The target was an HTH cro/C1-type domain-containing protein from an unclassified Desulfovibrio, possibly a single domain of it, and the starting design was an 81-residue helical minibinder.

Target: MDPNLNSAFDILRDKLGTHGAAASYLGMTRDHYCALRNGRAHIPKRTAELIVLKAKAVASQEQSVSNSSDSLEEA

Starting design: SLRKKLIEKIKEPGFDVKKLGEFLAKEAGDSEKDRKLFLSEFESNAEYGLSDEEYLKLIKENPEKYAKIFIEDVEDFKAER

Computed backbone of the complex, before any changes:
């Protein structure tokens, strides 16, 4: 598995709270997302690029994805 | 710890994906309802390409990686309940 993709999964969980929340953010089922993450499912290149892009977006927008007002302060 | 225990189970001869699912479901839910829900979602993963035997091979090649993956699945299932 691509190391960038591995990091993206971790970033999404860290910023969104759970892998289930990450799946919802990406518009896919929890089961499908987890199958991609655990290597049981093939990850199409476009899907991998989307996951990495979304992880970068979340990382750039501080610690909250729901609304920027909640992310003004760091822990 | 759960991580160490899971790594040890993955390395056991005769361990398989069914036993994995049963072990994780027990950790994920206190009620039969929650354990059955976890198992149903866990088993649906089998529809995504790799057979249980192929998946088991991946798991056994990287027990520490998969212990982390499965612990996060359990933790996240519990947090989402």
């Amino acid at each position: 598995m691509d190391p960038n993709l591995n990091s993206a999964f971790d970033i999404l969980r860290d910023k969104l709270g759970t892998h289930g929340a990450a799946a919802s953010y990406l518009g896919m089922t929890r089961d499908h997302y987890c199958a991609l993450r655990n290597g049981r499912a093939h990850i199409p290149k476009r899907t991998a690029e989307l996951i990495v892009l979304k992880a970068k977006a979340v990382a750039s927008q501080e610690q909250s994805v729901s609304n920027s007002s909640d992310s003004l302060e760091e822990a | 710890s759960l991580r160490k225990k899971l790594i040890e189970k993955i390395k056991e001869p005769g361990f398989d994906v069914k036993k994995l699912g049963e072990f994780l479901a027990k950790e994920a839910g206190d009620s039969e309802k929650d354990r059955k829900l976890f198992l149903s979602e866990f088993e649906s993963n089998a529809e995504y390409g790799l057979s249980d035997e192929e998946y088991l091979k991946l798991i056994k090649e990287n027990p520490e990686k998969y212990a982390k993956i499965f612990i996060e699945d359990v933790e996240d299932f519990k947090a989402e309940r």

The binder's third helix lay against target Arg30 to Asn38. The following loop and fourth helix met target Arg40, while the fifth helix ran from target Asn38 toward Arg13, Thr18 and Arg30, presenting a row of acidic side chains. Every structure and outcome here was computed, and no affinity was measured. Each round edited the incumbent, the best design up to that point.

## Round 1: A46P

Binder Ala46, in the third helix, only grazed target Arg40. Proline here was predicted to weaken binding. The binder took a different pose, with Pro46 just brushing target Gly27. Proline lacks a backbone NH and may have distorted the helix.

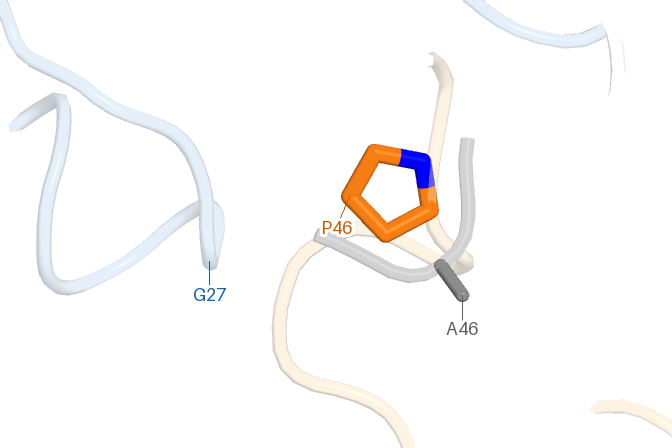
A46P near target Gly27, with the old binder overlaid on the new pose; close-ups show old side chains gray, new ones orange and target residues blue. In every panel, a dashed line is a polar contact in that particular model; the text counts only contacts that most of the models share.

## Round 2: E72L

Glu72, in the binder's fifth helix, formed salt bridges with target Arg13 and Arg37 and a hydrogen bond to His19, though it sat near the like-charged Asp10. The leucine variant was a far poorer predicted binder. No reliable pose emerged, probably because leucine cannot replace those polar bonds.

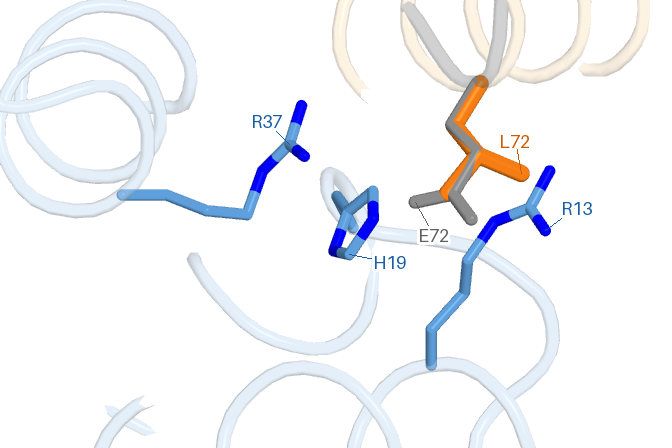
E72L overlaid on the earlier pose, with target Arg13, His19 and Arg37.

## Round 3: A46W

Tryptophan replaced binder Ala46, which lay at the edge of target Arg40. The edit was predicted to be neutral. Trp46 packed against target Asp31, His32, Ala35 and Ala41, but binder Asn45 and Tyr48 lost contacts, so gains and losses may have cancelled.

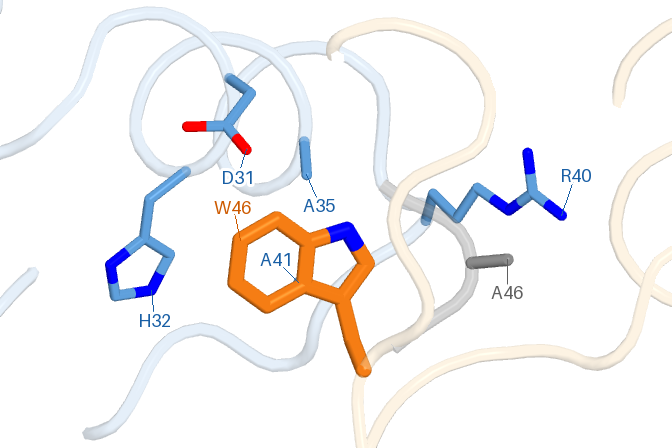
A46W with target Asp31, His32, Ala35, Arg40 and Ala41.

## Round 4: A79E

Ala79, near the binder's C-terminus, made glancing contact with target Thr18. Glutamate left predicted binding about the same. It rested against Thr18 but formed no salt bridge, which may explain why the charge added little.

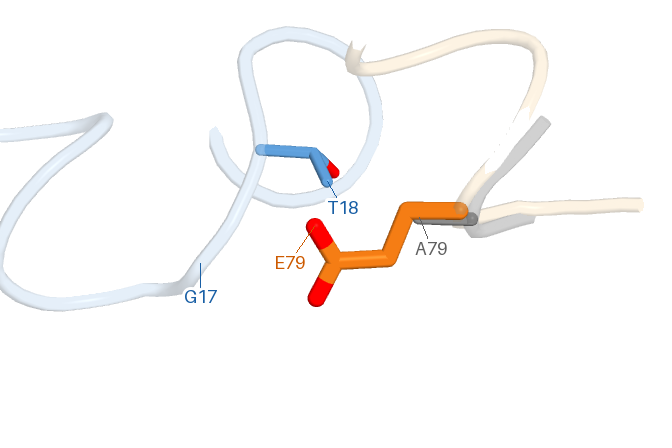
A79E beside target Gly17 and Thr18.

## Round 5: I69V

Binder Ile69, in the fifth helix, packed against target Asn38. With valine, the modelled interface deteriorated. Val69 still touched Asn38, so the contacts offered no clear explanation, though a side chain one carbon shorter may have fitted less snugly.

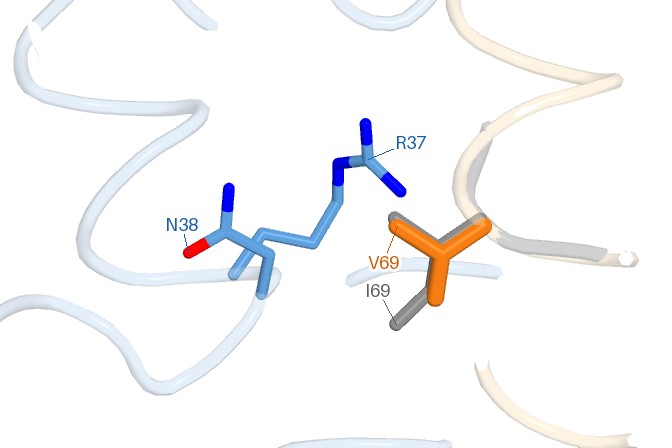
I69V with target Arg37 and Asn38.

## Round 6: E72F

Phenylalanine took the place of binder Glu72, the partner of target Arg13, His19 and Arg37. This was predicted to impair binding severely, and the model found no convincing pose. As with leucine, a nonpolar group apparently could not stand in for a carboxylate between arginines.

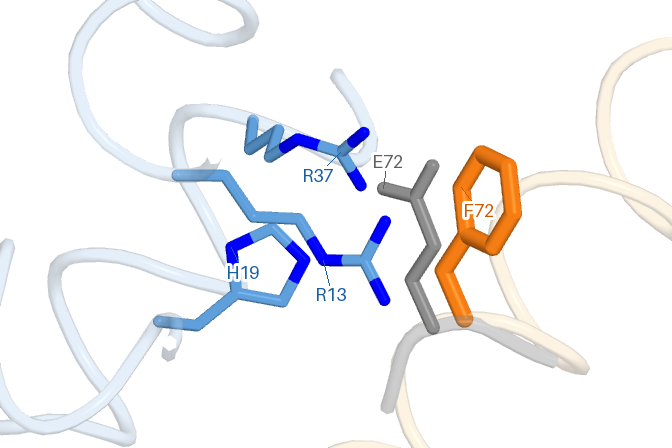
E72F overlaid on the earlier pose, with target Arg13, His19 and Arg37.

## Round 7: N45Q

Asn45, in the binder's third helix, lay against target Ala35 and hydrogen-bonded to Asn38. Glutamine was predicted to strengthen binding, and this variant became the incumbent. Gln45 kept both contacts and also reached target Asp31 and Cys34. The extra methylene probably let it cover more of the target helix while preserving the amide bond partner. Elsewhere, binder Asp76 packed against target Arg13, and binder Lys68 lost its salt bridge to target Asp10.

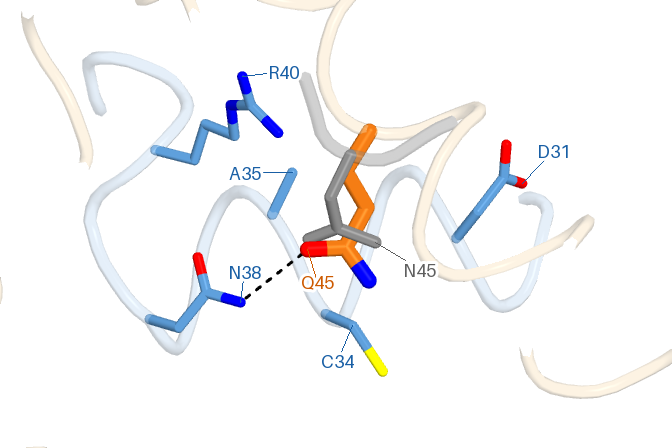
N45Q with target Asp31, Cys34, Ala35 and Asn38.

## Round 8: E41F

Binder Glu41, also in the third helix, formed a salt bridge with target Arg30. Phenylalanine made no appreciable difference to predicted binding. The ring packed against target Arg30, Asp31 and Cys34, while binder Gln45 lost the latter two and Lys68 regained its salt bridge. This looked like an even trade, and Glu41 stayed.

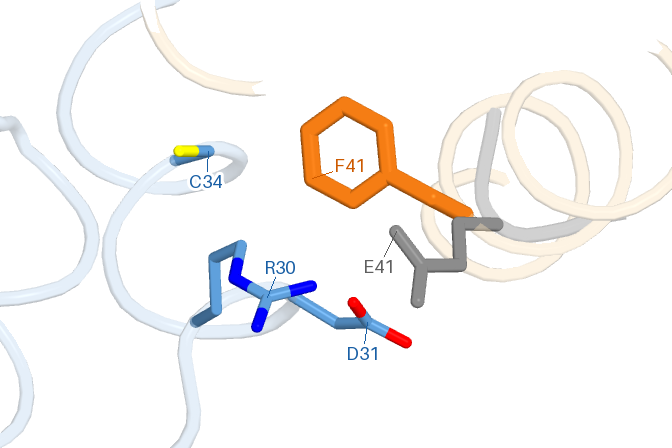
E41F with target Arg30, Asp31 and Cys34.

## Round 9: Y55E

Tyr55, in the binder's fourth helix, hydrogen-bonded to target Asn38 and packed against both Asn38 and Arg40. Glutamate was predicted to be strongly deleterious. The complex had no dependable pose, suggesting that a charge suited to arginine could not replace the ring's reach and packing.

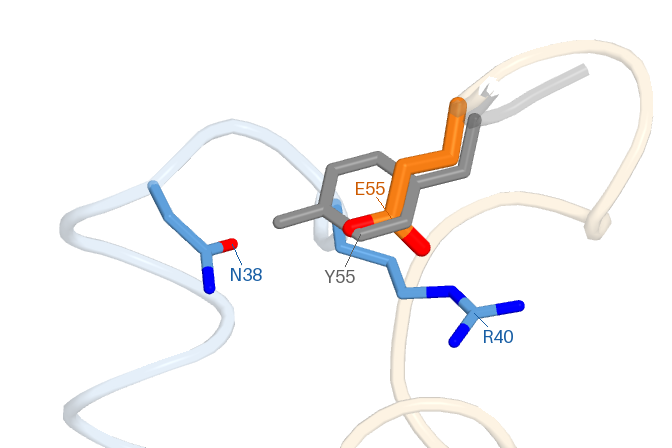
Y55E overlaid on the earlier pose, with target Asn38 and Arg40.

## Round 10: D76L

Binder Asp76, in the fifth helix, formed a salt bridge with target Arg13, packed against Arg13 and Thr18, and hydrogen-bonded to the His19 backbone. On changing it to leucine, the modelled interface deteriorated sharply. Leu76 touched target Arg13 and His19 without either polar bond, and binder Tyr66 and Glu72 lost hydrogen bonds too. New contacts elsewhere apparently did not compensate.

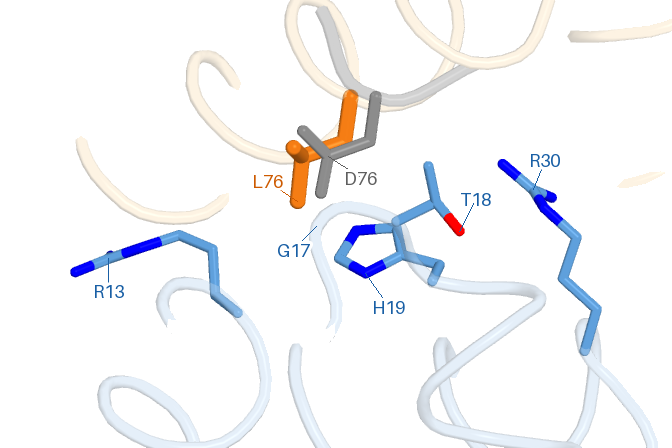
D76L with target Arg13, Thr18 and His19.

## Round 11: E80L

Near the end of the same helix, binder Glu80 hydrogen-bonded to target Thr18 and the Gly20 backbone and formed a salt bridge with Arg30. Leucine gave a much poorer predicted binder. It scarcely reached Arg30, and losing the carboxylate probably unfastened this end of the helix.

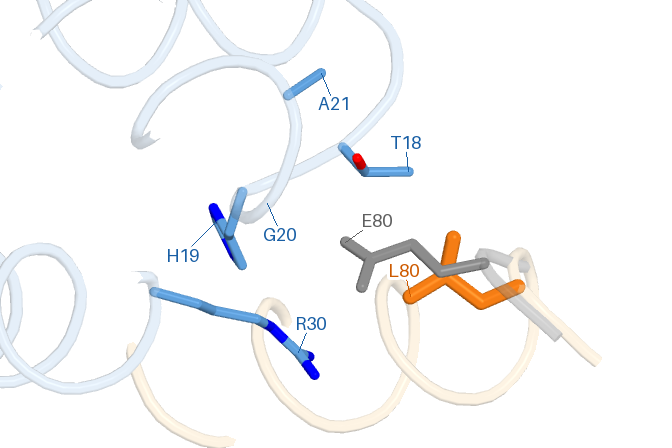
E80L with target Thr18, Gly20 and Arg30.

## Round 12: D76T

Threonine replaced binder Asp76, which bridged target Arg13 and the His19 backbone. The edit was predicted to impair binding. Thr76 packed against target Thr18 and His19 but made neither polar bond, and binder Tyr66 and Glu72 again lost hydrogen bonds. The smaller penalty than with leucine may reflect a size and polarity closer to aspartate's.

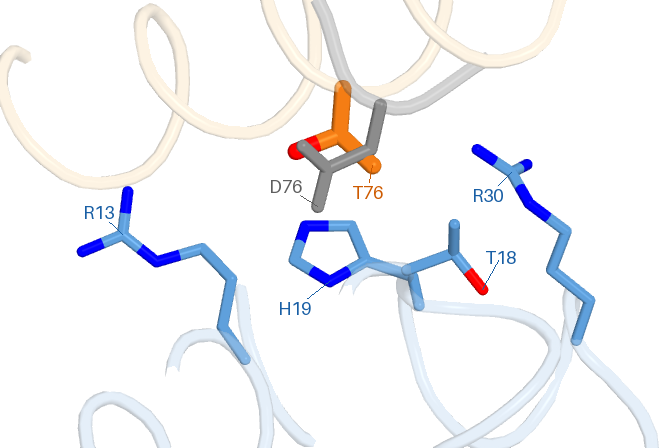
D76T with target Arg13, Thr18 and His19.

## Round 13: S51A

Ser51, in the loop before the binder's fourth helix, only skimmed target Arg40. Alanine was predicted to weaken binding greatly. The pose changed, and Ala51 had no consistent target contact. So faint an original contact did not explain the loss; the serine hydroxyl may instead have capped the helix and steadied the loop.

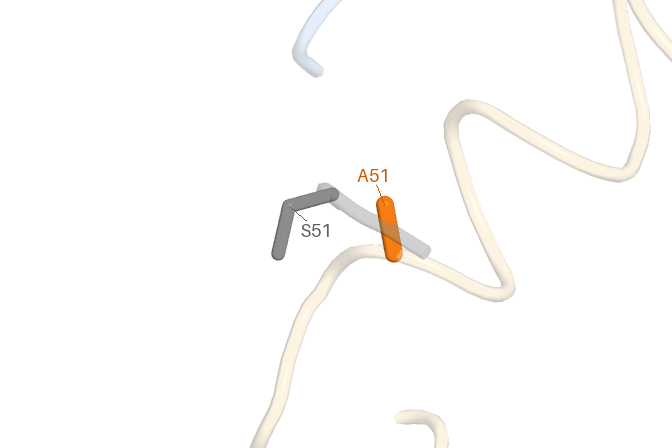
S51A, with no target residue close enough to be drawn.

## Round 14: L58R

Binder Leu58, in the fourth helix, lightly touched target Gly39. Arginine proved neutral in the prediction. It remained just as peripheral, so its charge probably had little to act on.

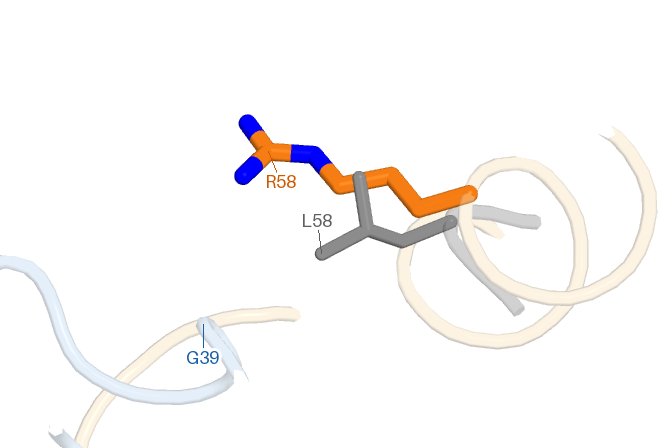
L58R near target Gly39.

## Round 15: F77H

Phe77, in the binder's fifth helix, leaned on target Arg30. With histidine, the modelled interface was about as good as before. His77 had no persistent target contact, suggesting that this packing contributed little.

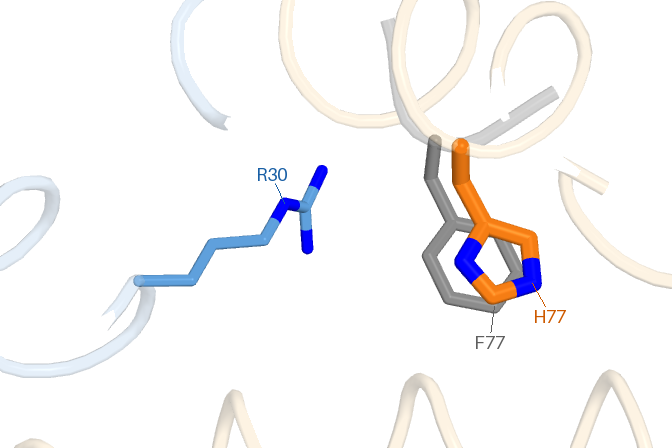
F77H near target Arg30.

## Round 16: F70Y

Binder Phe70, in the fifth helix, sat at the fringe of target Asn38. The tyrosine variant was a better predicted binder and became the incumbent. Tyr70 still only grazed Asn38, and binder Asp76 lost its packing against target Arg13 while keeping the salt bridge. The contacts did not account for the gain.

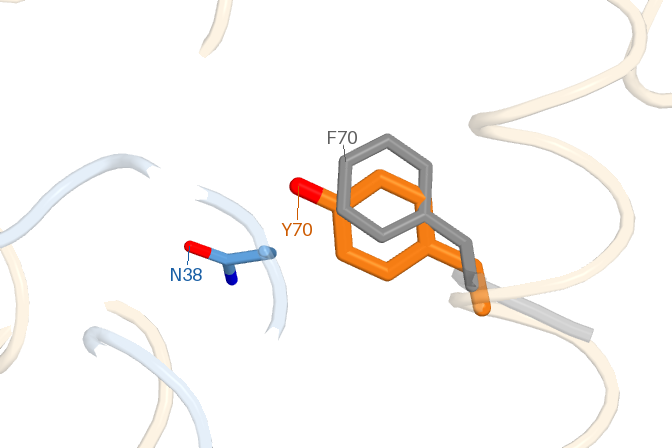
F70Y near target Asn38.

## Round 17: D76G

Glycine removed the side chain of binder Asp76, which engaged target Arg13, Thr18 and the His19 backbone. The predicted effect was highly deleterious. Gly76 merely brushed target Arg30, while binder Tyr66 lost target Asn38 and binder Glu72 stopped packing against target Arg13. The missing carboxylate was again the likely cause, perhaps compounded by glycine loosening the helix.

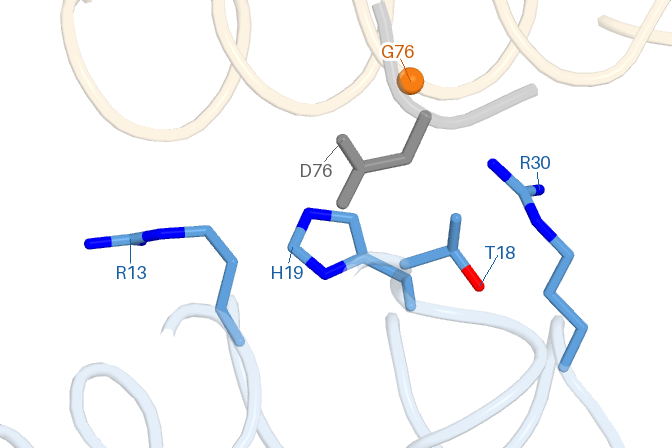
D76G with target Arg13, Thr18, His19 and Arg30.

## Round 18: L50F

Binder loop residue Leu50 packed against target Arg40 and hydrogen-bonded to it through its backbone. Phenylalanine was predicted to impair binding substantially. Phe50 kept those contacts and added packing against target Gly39, so the contacts gave no reason for the drop. The larger ring may have strained the loop.

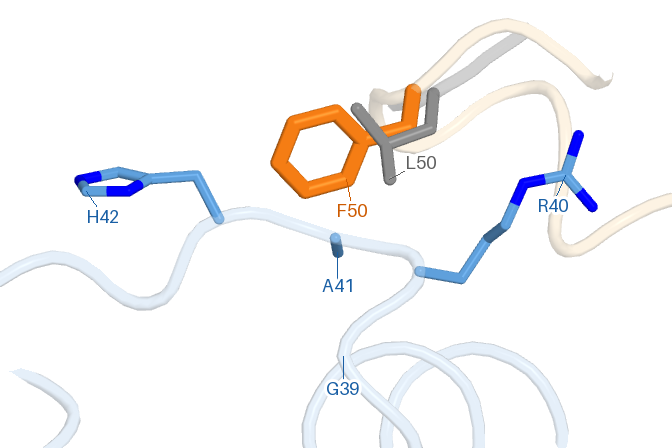
L50F with target Gly39, Arg40, Ala41 and His42.

## What this target wants

The best design carried N45Q and F70Y. It had a confidently modelled interface and was a far better predicted binder than the start.

Final design: SLRKKLIEKIKEPGFDVKKLGEFLAKEAGDSEKDRKLFLSEFESQAEYGLSDEEYLKLIKENPEKYAKIYIEDVEDFKAER

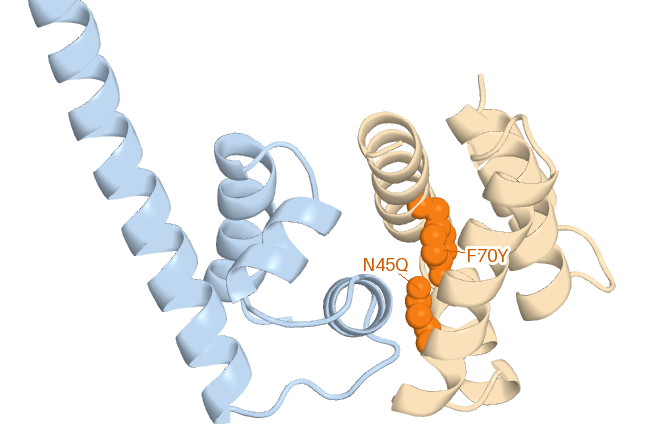
The final complex, with the target pale blue, the binder pale orange and the changed side chains as orange spheres.

The predictions favored carboxylates along the binder's fifth helix: Glu72 facing target Arg13, His19 and Arg37; Asp76 facing Arg13 and the His19 backbone; and Glu80 facing Thr18, Gly20 and Arg30. Every uncharged replacement tried at these positions weakened predicted binding.

Around target Asn38 and Arg40, they favored a close fit: the longer amide of binder Gln45, the ring and hydroxyl of Tyr55, isoleucine over valine at 69, and leucine over phenylalanine at 50. Tyrosine was preferred at binder position 70, for unclear reasons.

Binder positions 41, 58, 77 and 79 tolerated the edits tried, as did 46 with tryptophan, but extra contacts alone did not ensure a predicted gain. The models argued against proline at 46 and against losing Ser51, both of which changed the pose although the original residues hardly met the target.